Substitutions in an antibody Fv against a TfoX N-terminal domain-containing protein

The target was a TfoX N-terminal domain-containing protein from Hyphomicrobiales.

Target sequence: MDAEGIRELFADILPVRVRRLFGGLGVYDGEMIFALVFKGDIYLKTSPATLEHFVAAGCRPFTYEARSRERALGYWSLPDAALDDTDTLRIWTNLAREAARQKASRLKPRGSRLRPPLP

Starting Fv, numbered sequentially along each chain: VH: QVQLQQSGPRLVRPSQTLSLTCAISGDSIDSEDYVWSWIRQSPSRGLEWLGRTLAYVSGMNDYAVSVKSRITVNPDTSRNQFTLQLNSVTPEDTALYYCARDWNPLADKIAQPIDYWGQGTLVTVSS VL: QSALTQPASVSGSPGQSITISCTGTSSDIGDDQGVNWYQQHPDKAPKVLLYEVSKRASGVSSRFSGSKSGNTASLTISGLQAEDQADYHCSSETEKRGLVFGGGTKLTVL

Predicted structure:
Amino acid sequence: MDAEGIRELFADILPVRVRRLFGGLGVYDGEMIFALVFKGDIYLKTSPATLEHFVAAGCRPFTYEARSRERALGYWSLPDAALDDTDTLRIWTNLAREAARQKASRLKPRGSRLRPPLP
Amino acid sequence: QVQLQQSGPRLVRPSQTLSLTCAISGDSIDSEDYVWSWIRQSPSRGLEWLGRTLAYVSGMNDYAVSVKSRITVNPDTSRNQFTLQLNSVTPEDTALYYCARDWNPLADKIAQPIDYWGQGTLVTVSS
Amino acid sequence: QSALTQPASVSGSPGQSITISCTGTSSDIGDDQGVNWYQQHPDKAPKVLLYEVSKRASGVSSRFSGSKSGNTASLTISGLQAEDQADYHCSSETEKRGLVFGGGTKLTVL
Repeated sequence: MDAEGIRELFADILPVRVRRLFGGLGVYDGEMIFALVFKGDIYLKTSPATLEHFVAAGCRPFTYEARSRERALGYWSLPDAALDDTDTLRIWTNLAREAARQKASRLKPRGSRLRPPLP
Repeated sequence: QVQLQQSGPRLVRPSQTLSLTCAISGDSIDSEDYVWSWIRQSPSRGLEWLGRTLAYVSGMNDYAVSVKSRITVNPDTSRNQFTLQLNSVTPEDTALYYCARDWNPLADKIAQPIDYWGQGTLVTVSS
Repeated sequence: QSALTQPASVSGSPGQSITISCTGTSSDIGDDQGVNWYQQHPDKAPKVLLYEVSKRASGVSSRFSGSKSGNTASLTISGLQAEDQADYHCSSETEKRGLVFGGGTKLTVL
């Protein structure tokens, strides 16, 4: 699915921005990324608060080249049912957008560096 | 303080491989917040992005179409550095080469611009 | 050839305002694209001034401002000072070609 197809898929939910990255696409709510597209599959950003929904739905974590789960990017597959139903897609999209907002509003846990909320 | 220190040869013959190294201090190459880029500058083409690597996810690279067939960017987490290899160079590859720290577009926060640059390495490709 | 077109040079006197343009195709610098601006003094690496069209980087004077209309982004420097004499570059994160730059603009302060 190309950038135009992605904009069309989300058209009834929000105007997305699409950017090329790492051989795939990043999908943005304004300046905040909430989804990835790789090899035609859509993956949604997760947080500790939202992850259980993805696990319960049988979603799979995104891994770039079969990397360890400990080094995964925190994106999980979009359920296939969401591609055929706008109401379902809206629910999953809003979970991803909430995860993005939560992560964007927090200081990074790594360090002593005073780092502003960054994308 | 973050610092990017470049090293590598300044003269390369046509058809050979240009290899440059960028050593990072004051930050970890394995950061989830940053990607590590190579950018070059010439009078005829100005600034030109070549490629980037997300060292946090090994093998996750992105290359400019113009050099994609000839370029490799490799992180080395054990030495906290990354390299540029550009194969089959011609005089058109003569340029001032920079390494840079760029914001990871997959990071949890709002995108930021390239904030740290290496000192630059002028590479001449000539017989 | 650069993907984004900038004037090769501009000049102004101390205290004046100047504007540098950056123009490209809709796929390179259209409505969805963020635009960054970099300042580069001789023999130095570029330094970011603006990102996402109009946001100033930390420590950058409010004399630098940015805007975009259609496929043209603009950097405006008000209250021109001698130290503003430098090269200025625009960039855009495109959906198809990755990061692209303008050809650069040499600003002379007379």

All structures and effects on binding were computed rather than measured, and may be mistaken.

The first mutant changed E to M at position 95 of VL, in CDR-L3, and was predicted to bind better. The glutamate had formed a salt bridge with target R7. Methionine instead lay against target A3, V18, R19 and R20, and its backbone hydrogen-bonded to R20. A flexible nonpolar side chain can cover the hydrocarbon stems of arginines, which may have been worth more than the charge pair. The pose also shifted, bringing VH S58 against target E65 and taking VH V57 off target L73, so the benefit need not have been local. This mutant became the parent sequence.

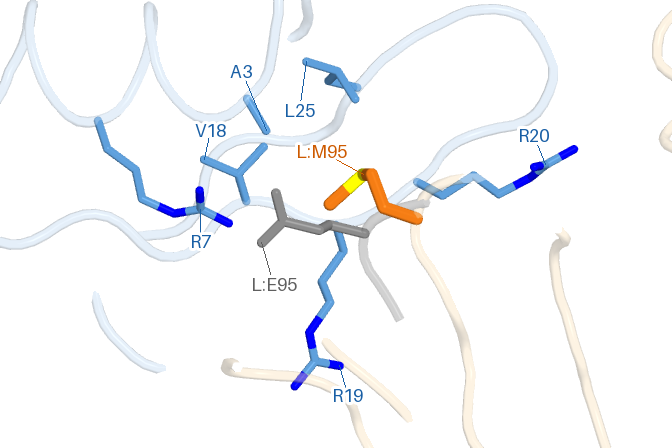
E to M at VL position 95 beside target A3, R7, V18, R19 and R20, with the old side chain gray, the new one orange and target residues blue. Only one of the repeated predictions is pictured each time, with dashes for its possible hydrogen bonds; the text counts only contacts that most of the models share.

Changing T to S at position 94 of VL, also in CDR-L3, was predicted to boost binding. Both residues only grazed target R20, so direct contacts did not explain the result. Elsewhere, VL D32 traded a salt bridge with target R17 for one with R7 and gained a hydrogen bond to the target V18 backbone, while VH P105 and I110 lost contact with target Y28. Removing a methyl group may have let the loops settle differently. The serine was carried forward.

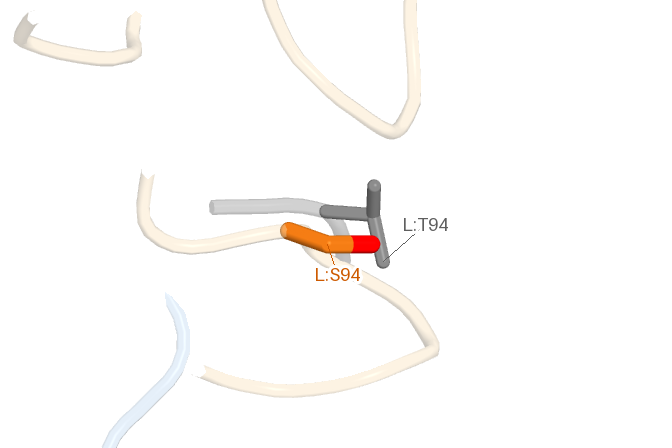
T to S at VL position 94, with no target residue near enough to draw.

With D to Y at position 32 of VL, in CDR-L1, predicted binding was far weaker. Aspartate had paired with target R7, touched R17 and hydrogen-bonded to the V18 backbone, while its own backbone bonded to target R19. Tyrosine rested against target R17 and V18 but made none of those polar links, probably because its ring was too bulky to sit the same way against this strand. A new salt bridge between VH D30 and target R69 did not make up for the loss, and the parent sequence was kept.

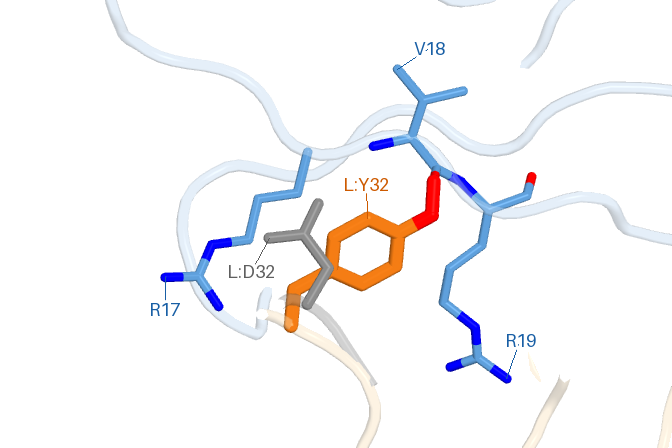
D to Y at VL position 32 near target R17, V18 and R19, with the old binder overlaid on the new pose.

Substituting M to L at position 95 of VL left predicted affinity about the same. In the parent sequence, methionine touched target V18 and R19, whereas leucine touched A3 and R19. Either aliphatic shape seemed able to cover this patch. Methionine stayed.

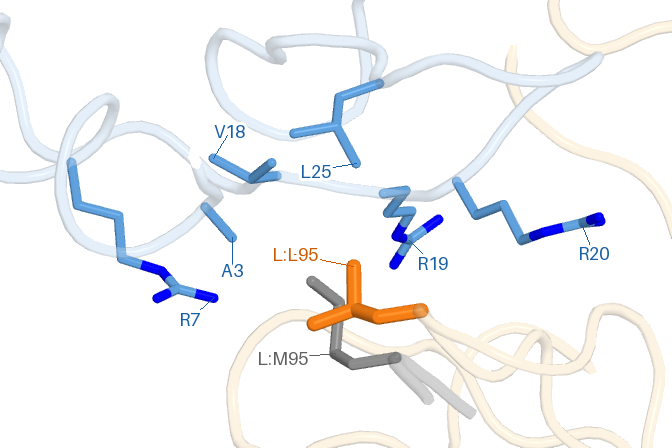
M to L at VL position 95, among target A3, R7, V18, R19, R20 and L25.

The next mutant carried D to Q at position 32 of VL, and the modelled interaction held steady. Glutamine gave up the salt bridge but still lay against target R7 and R17, and the hydrogen bonds with target V18 and R19 survived. VH P105 and I110 also regained contact with target Y28. Set beside the tyrosine result, this suggested that hydrogen bonding to the strand mattered more than negative charge. The parent sequence retained aspartate.

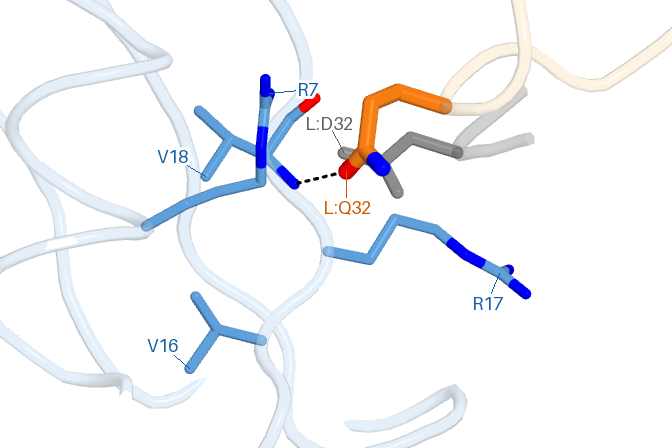
D to Q at VL position 32, with target R7, V16, R17 and V18.

In CDR-H2, L to Y at position 54 of VH made little difference to predicted binding. Both side chains leaned on F22 in a target loop, and the aromatic ring brought no evident advantage. Nearby, VH Y56 exchanged its contact with target R71 for one with Y64, which VH M60 no longer reached. The substitution was not adopted.

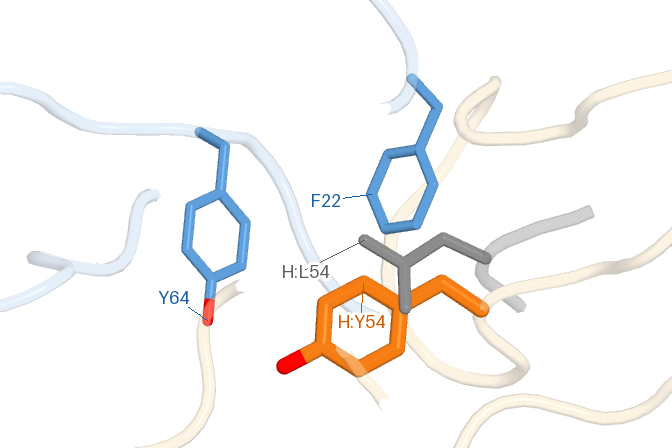
L to Y at VH position 54, next to target F22 and Y64.

A mutant with Y to Q at position 56 of VH, in the same CDR, was predicted to bind about as well as the parent sequence. The tyrosine had lain against target R71 and L73. Glutamine lost that packing, and its backbone formed a hydrogen bond with target R69. Either the exchange was roughly even or the ring had contributed little. Tyrosine remained.

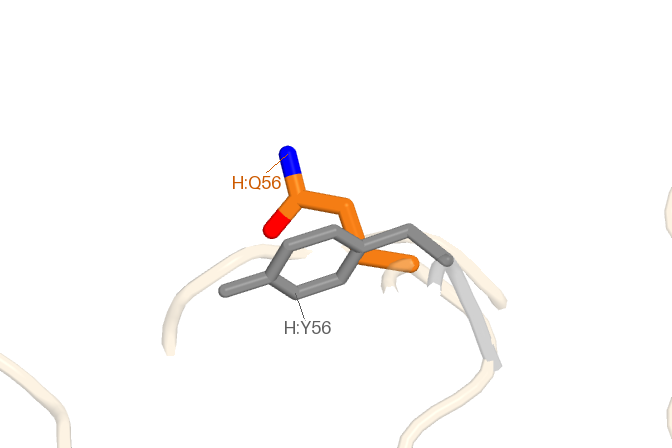
Y to Q at VH position 56, with the old binder overlaid on the new pose and no target residue close enough to show.

Two VH substitutions came together, L to I at position 54 and A to G at position 107, and predicted affinity rose. Isoleucine touched target F22, as leucine had. In CDR-H3, alanine had only brushed target I33 and K45, whereas glycine made a backbone hydrogen bond to K45. Glycine can adopt backbone angles that are unfavorable for other residues, which may have allowed that bond, although this mutant alone could not separate the two effects. Both substitutions entered the parent sequence.

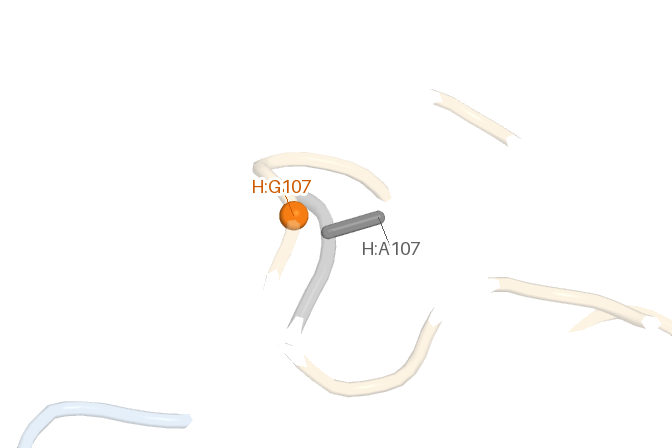
A to G at VH position 107, with no target residue within drawing distance.

Reverting I to L at position 54 of VH left the modelled interaction essentially unchanged. Contact with target F22 persisted, and VH D62 gained a hydrogen bond to that residue's backbone. Because this mutant kept VH G107 while undoing the accompanying substitution, it pointed to the glycine as the source of the preceding gain. Isoleucine stayed in the parent sequence.

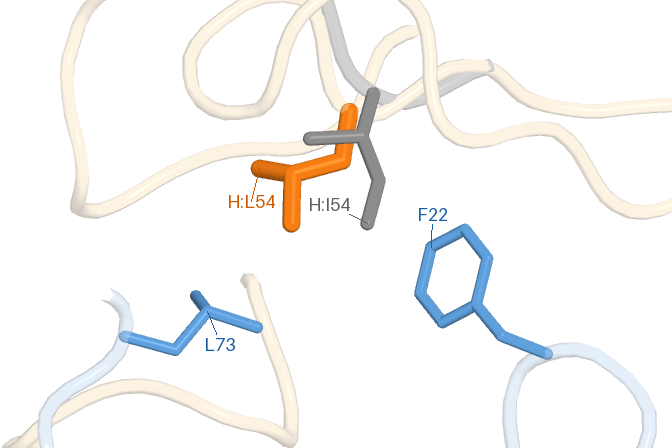
I to L at VH position 54, beside target F22 and L73.

Changing G to H at position 107 of VH was predicted to diminish binding. The backbone hydrogen bond to target K45 disappeared, and histidine made only glancing contact with target I33 and K45, much as alanine had. Since a small and a large side chain both lacked the bond, the loop probably needed glycine's flexibility or its close approach. Glycine was retained.

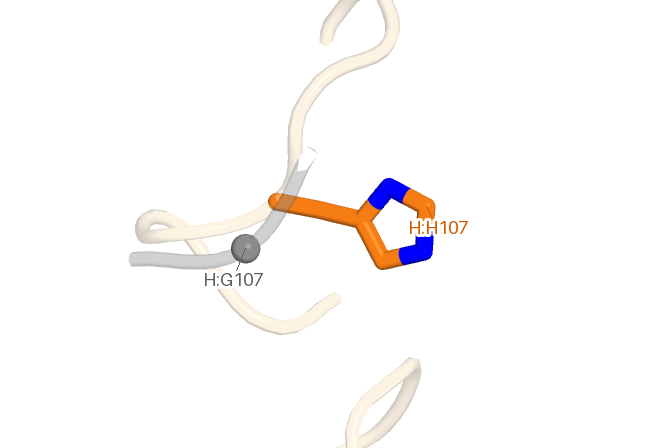
G to H at VH position 107, with no target residue near enough to appear.

Predicted affinity hardly moved after Y to H at position 34 of VH, in CDR-H1. Neither ring made lasting contact with the target, consistent with a position that contributed little to the interface. The parent sequence was unchanged.

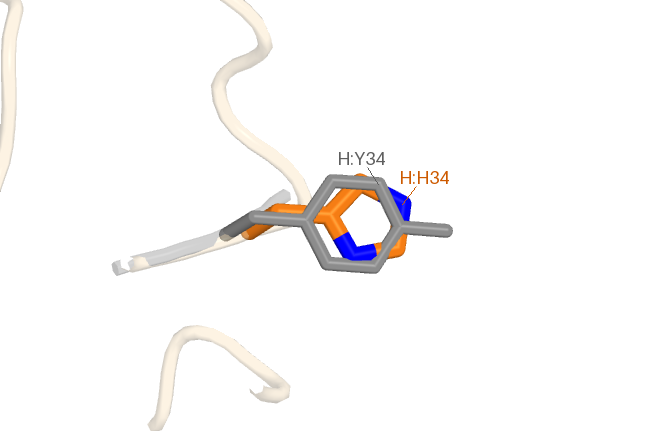
Y to H at VH position 34, with no target residue close enough to draw.

The mutant with G to Q at position 98 of VL, in CDR-L3, was predicted to bind far worse. Glycine had scarcely touched target R20, and the mutant could not be placed reliably on the target, so there were no new contacts to interpret. A side chain here might have crowded the interface or distorted the loop carrying VL M95. The substitution was dropped.

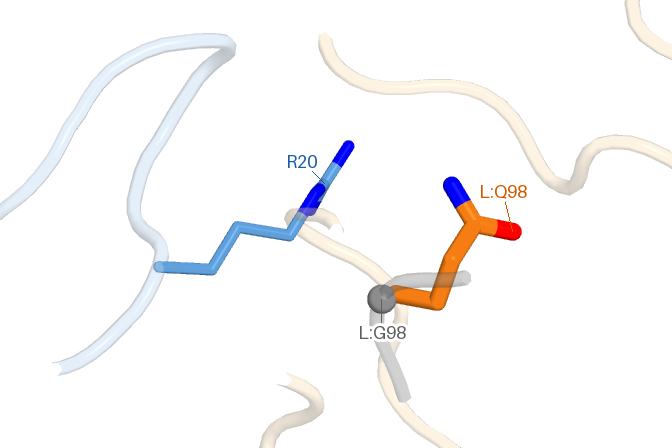
G to Q at VL position 98 near target R20, with the mutant overlaid on the earlier design's pose.

With M to I at position 60 of VH, in CDR-H2, predicted binding was much the same. Methionine had reached both target F22 and Y64, while the shorter, branched isoleucine reached only F22. The contact with target Y64 therefore appeared dispensable. Methionine was kept.

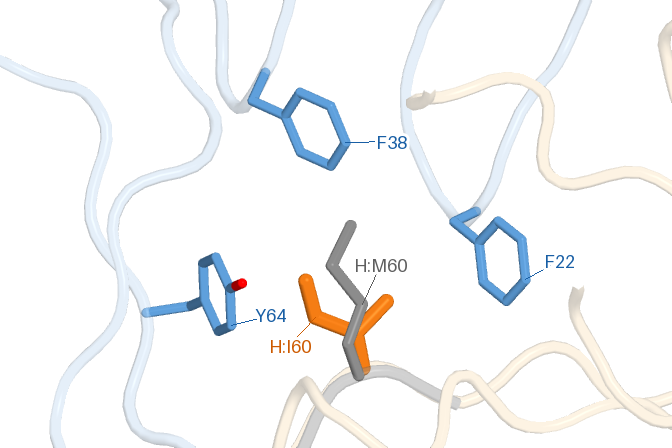
M to I at VH position 60, with target F22, F38 and Y64.

Substituting M to N at position 60 of VH also left predicted affinity level. The small polar asparagine lost the packing against target F22 and Y64 and found no stable partner on the target. A salt bridge appeared between VL E93 and target R20 and may have compensated, though the isoleucine and asparagine results together suggested a tolerant position. The parent sequence again kept methionine.

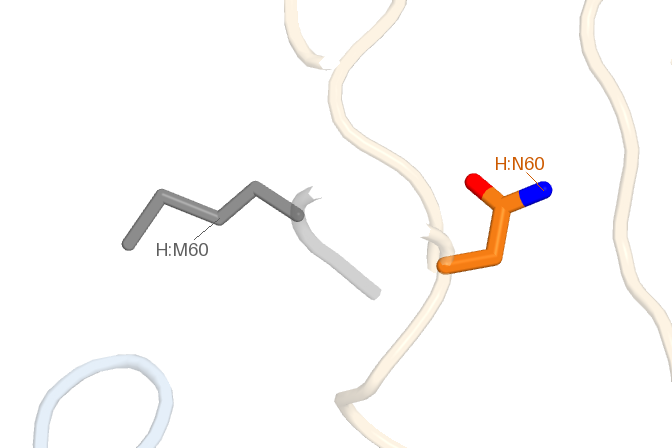
N in place of M at VH position 60, with the old binder overlaid on the new pose and no target residue near enough to draw.

After E to D at position 52 of VL, in CDR-L2, the modelled interaction got much weaker. Both acids formed a salt bridge with target R19, but aspartate, shorter by one methylene, also sat close to the negative charge of target E31. VH L106 lost its contact with target L36 as well. Repulsion and the lost packing plausibly explained why such a conservative substitution cost so much. Glutamate stayed.

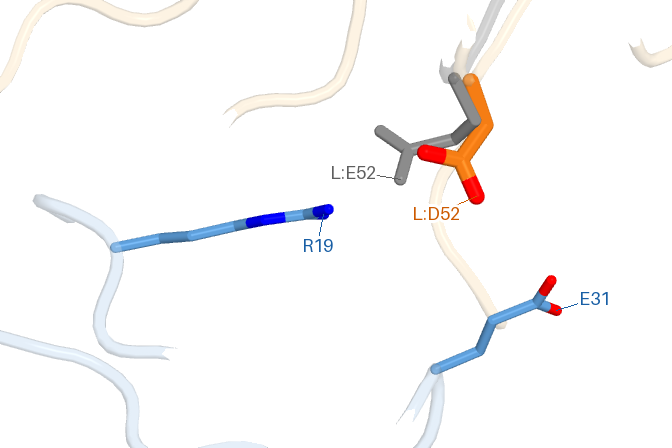
E to D at VL position 52, with target R19 and E31.

The best design overall was the parent sequence carrying VL S94 and M95 with VH I54 and G107. It was predicted to bind far better than the starting Fv, and its interface was modelled with confidence.

Final Fv: VH: QVQLQQSGPRLVRPSQTLSLTCAISGDSIDSEDYVWSWIRQSPSRGLEWLGRTIAYVSGMNDYAVSVKSRITVNPDTSRNQFTLQLNSVTPEDTALYYCARDWNPLGDKIAQPIDYWGQGTLVTVSS VL: QSALTQPASVSGSPGQSITISCTGTSSDIGDDQGVNWYQQHPDKAPKVLLYEVSKRASGVSSRFSGSKSGNTASLTISGLQAEDQADYHCSSESMKRGLVFGGGTKLTVL

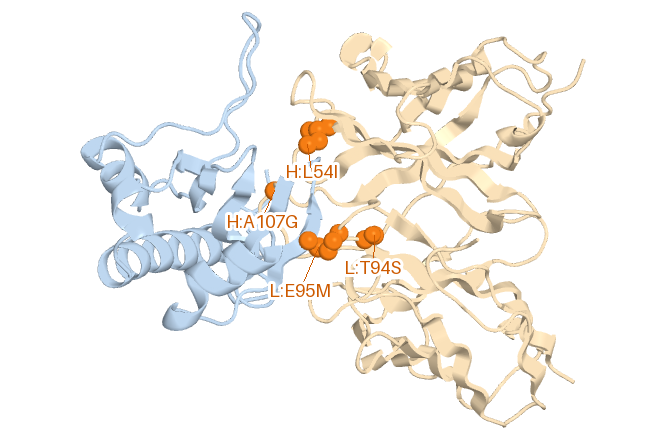
The whole final complex, with the target pale blue, the binder pale orange and the side chains that differ from the start as orange spheres.

Taken together, the predictions favored a binder that met the target's strand at R17 to R20 with both hydrogen bonds and nonpolar surface. VL position 32 suited a polar residue able to bond to the strand, with D or Q accepted and bulky Y strongly disfavored. VL position 95 suited M or L over E, and position 94 suited S over T. At VL position 52, the predictions favored glutamate, which reached target R19 without the approach to target E31 seen with aspartate. They also favored glycine at VH position 107, whose backbone bonded to target K45, and at VL position 98.

The rest of the modelled interface centered on target F22, surrounded by VH V35, R52, I54, M60, D62 and P105, while VH L106 lay against target L21 and L36. Salt bridges joined VH E32 to target R71, VH D62 to target R20, VH D108 to target K45 and K103, and VL K55 to target E31, although none of those binder residues was varied. VH positions 34, 54, 56 and 60 tolerated the alternatives tried. The predictions argued most strongly against a large ring at VL position 32, a shortened acid at VL position 52 and added bulk at either glycine.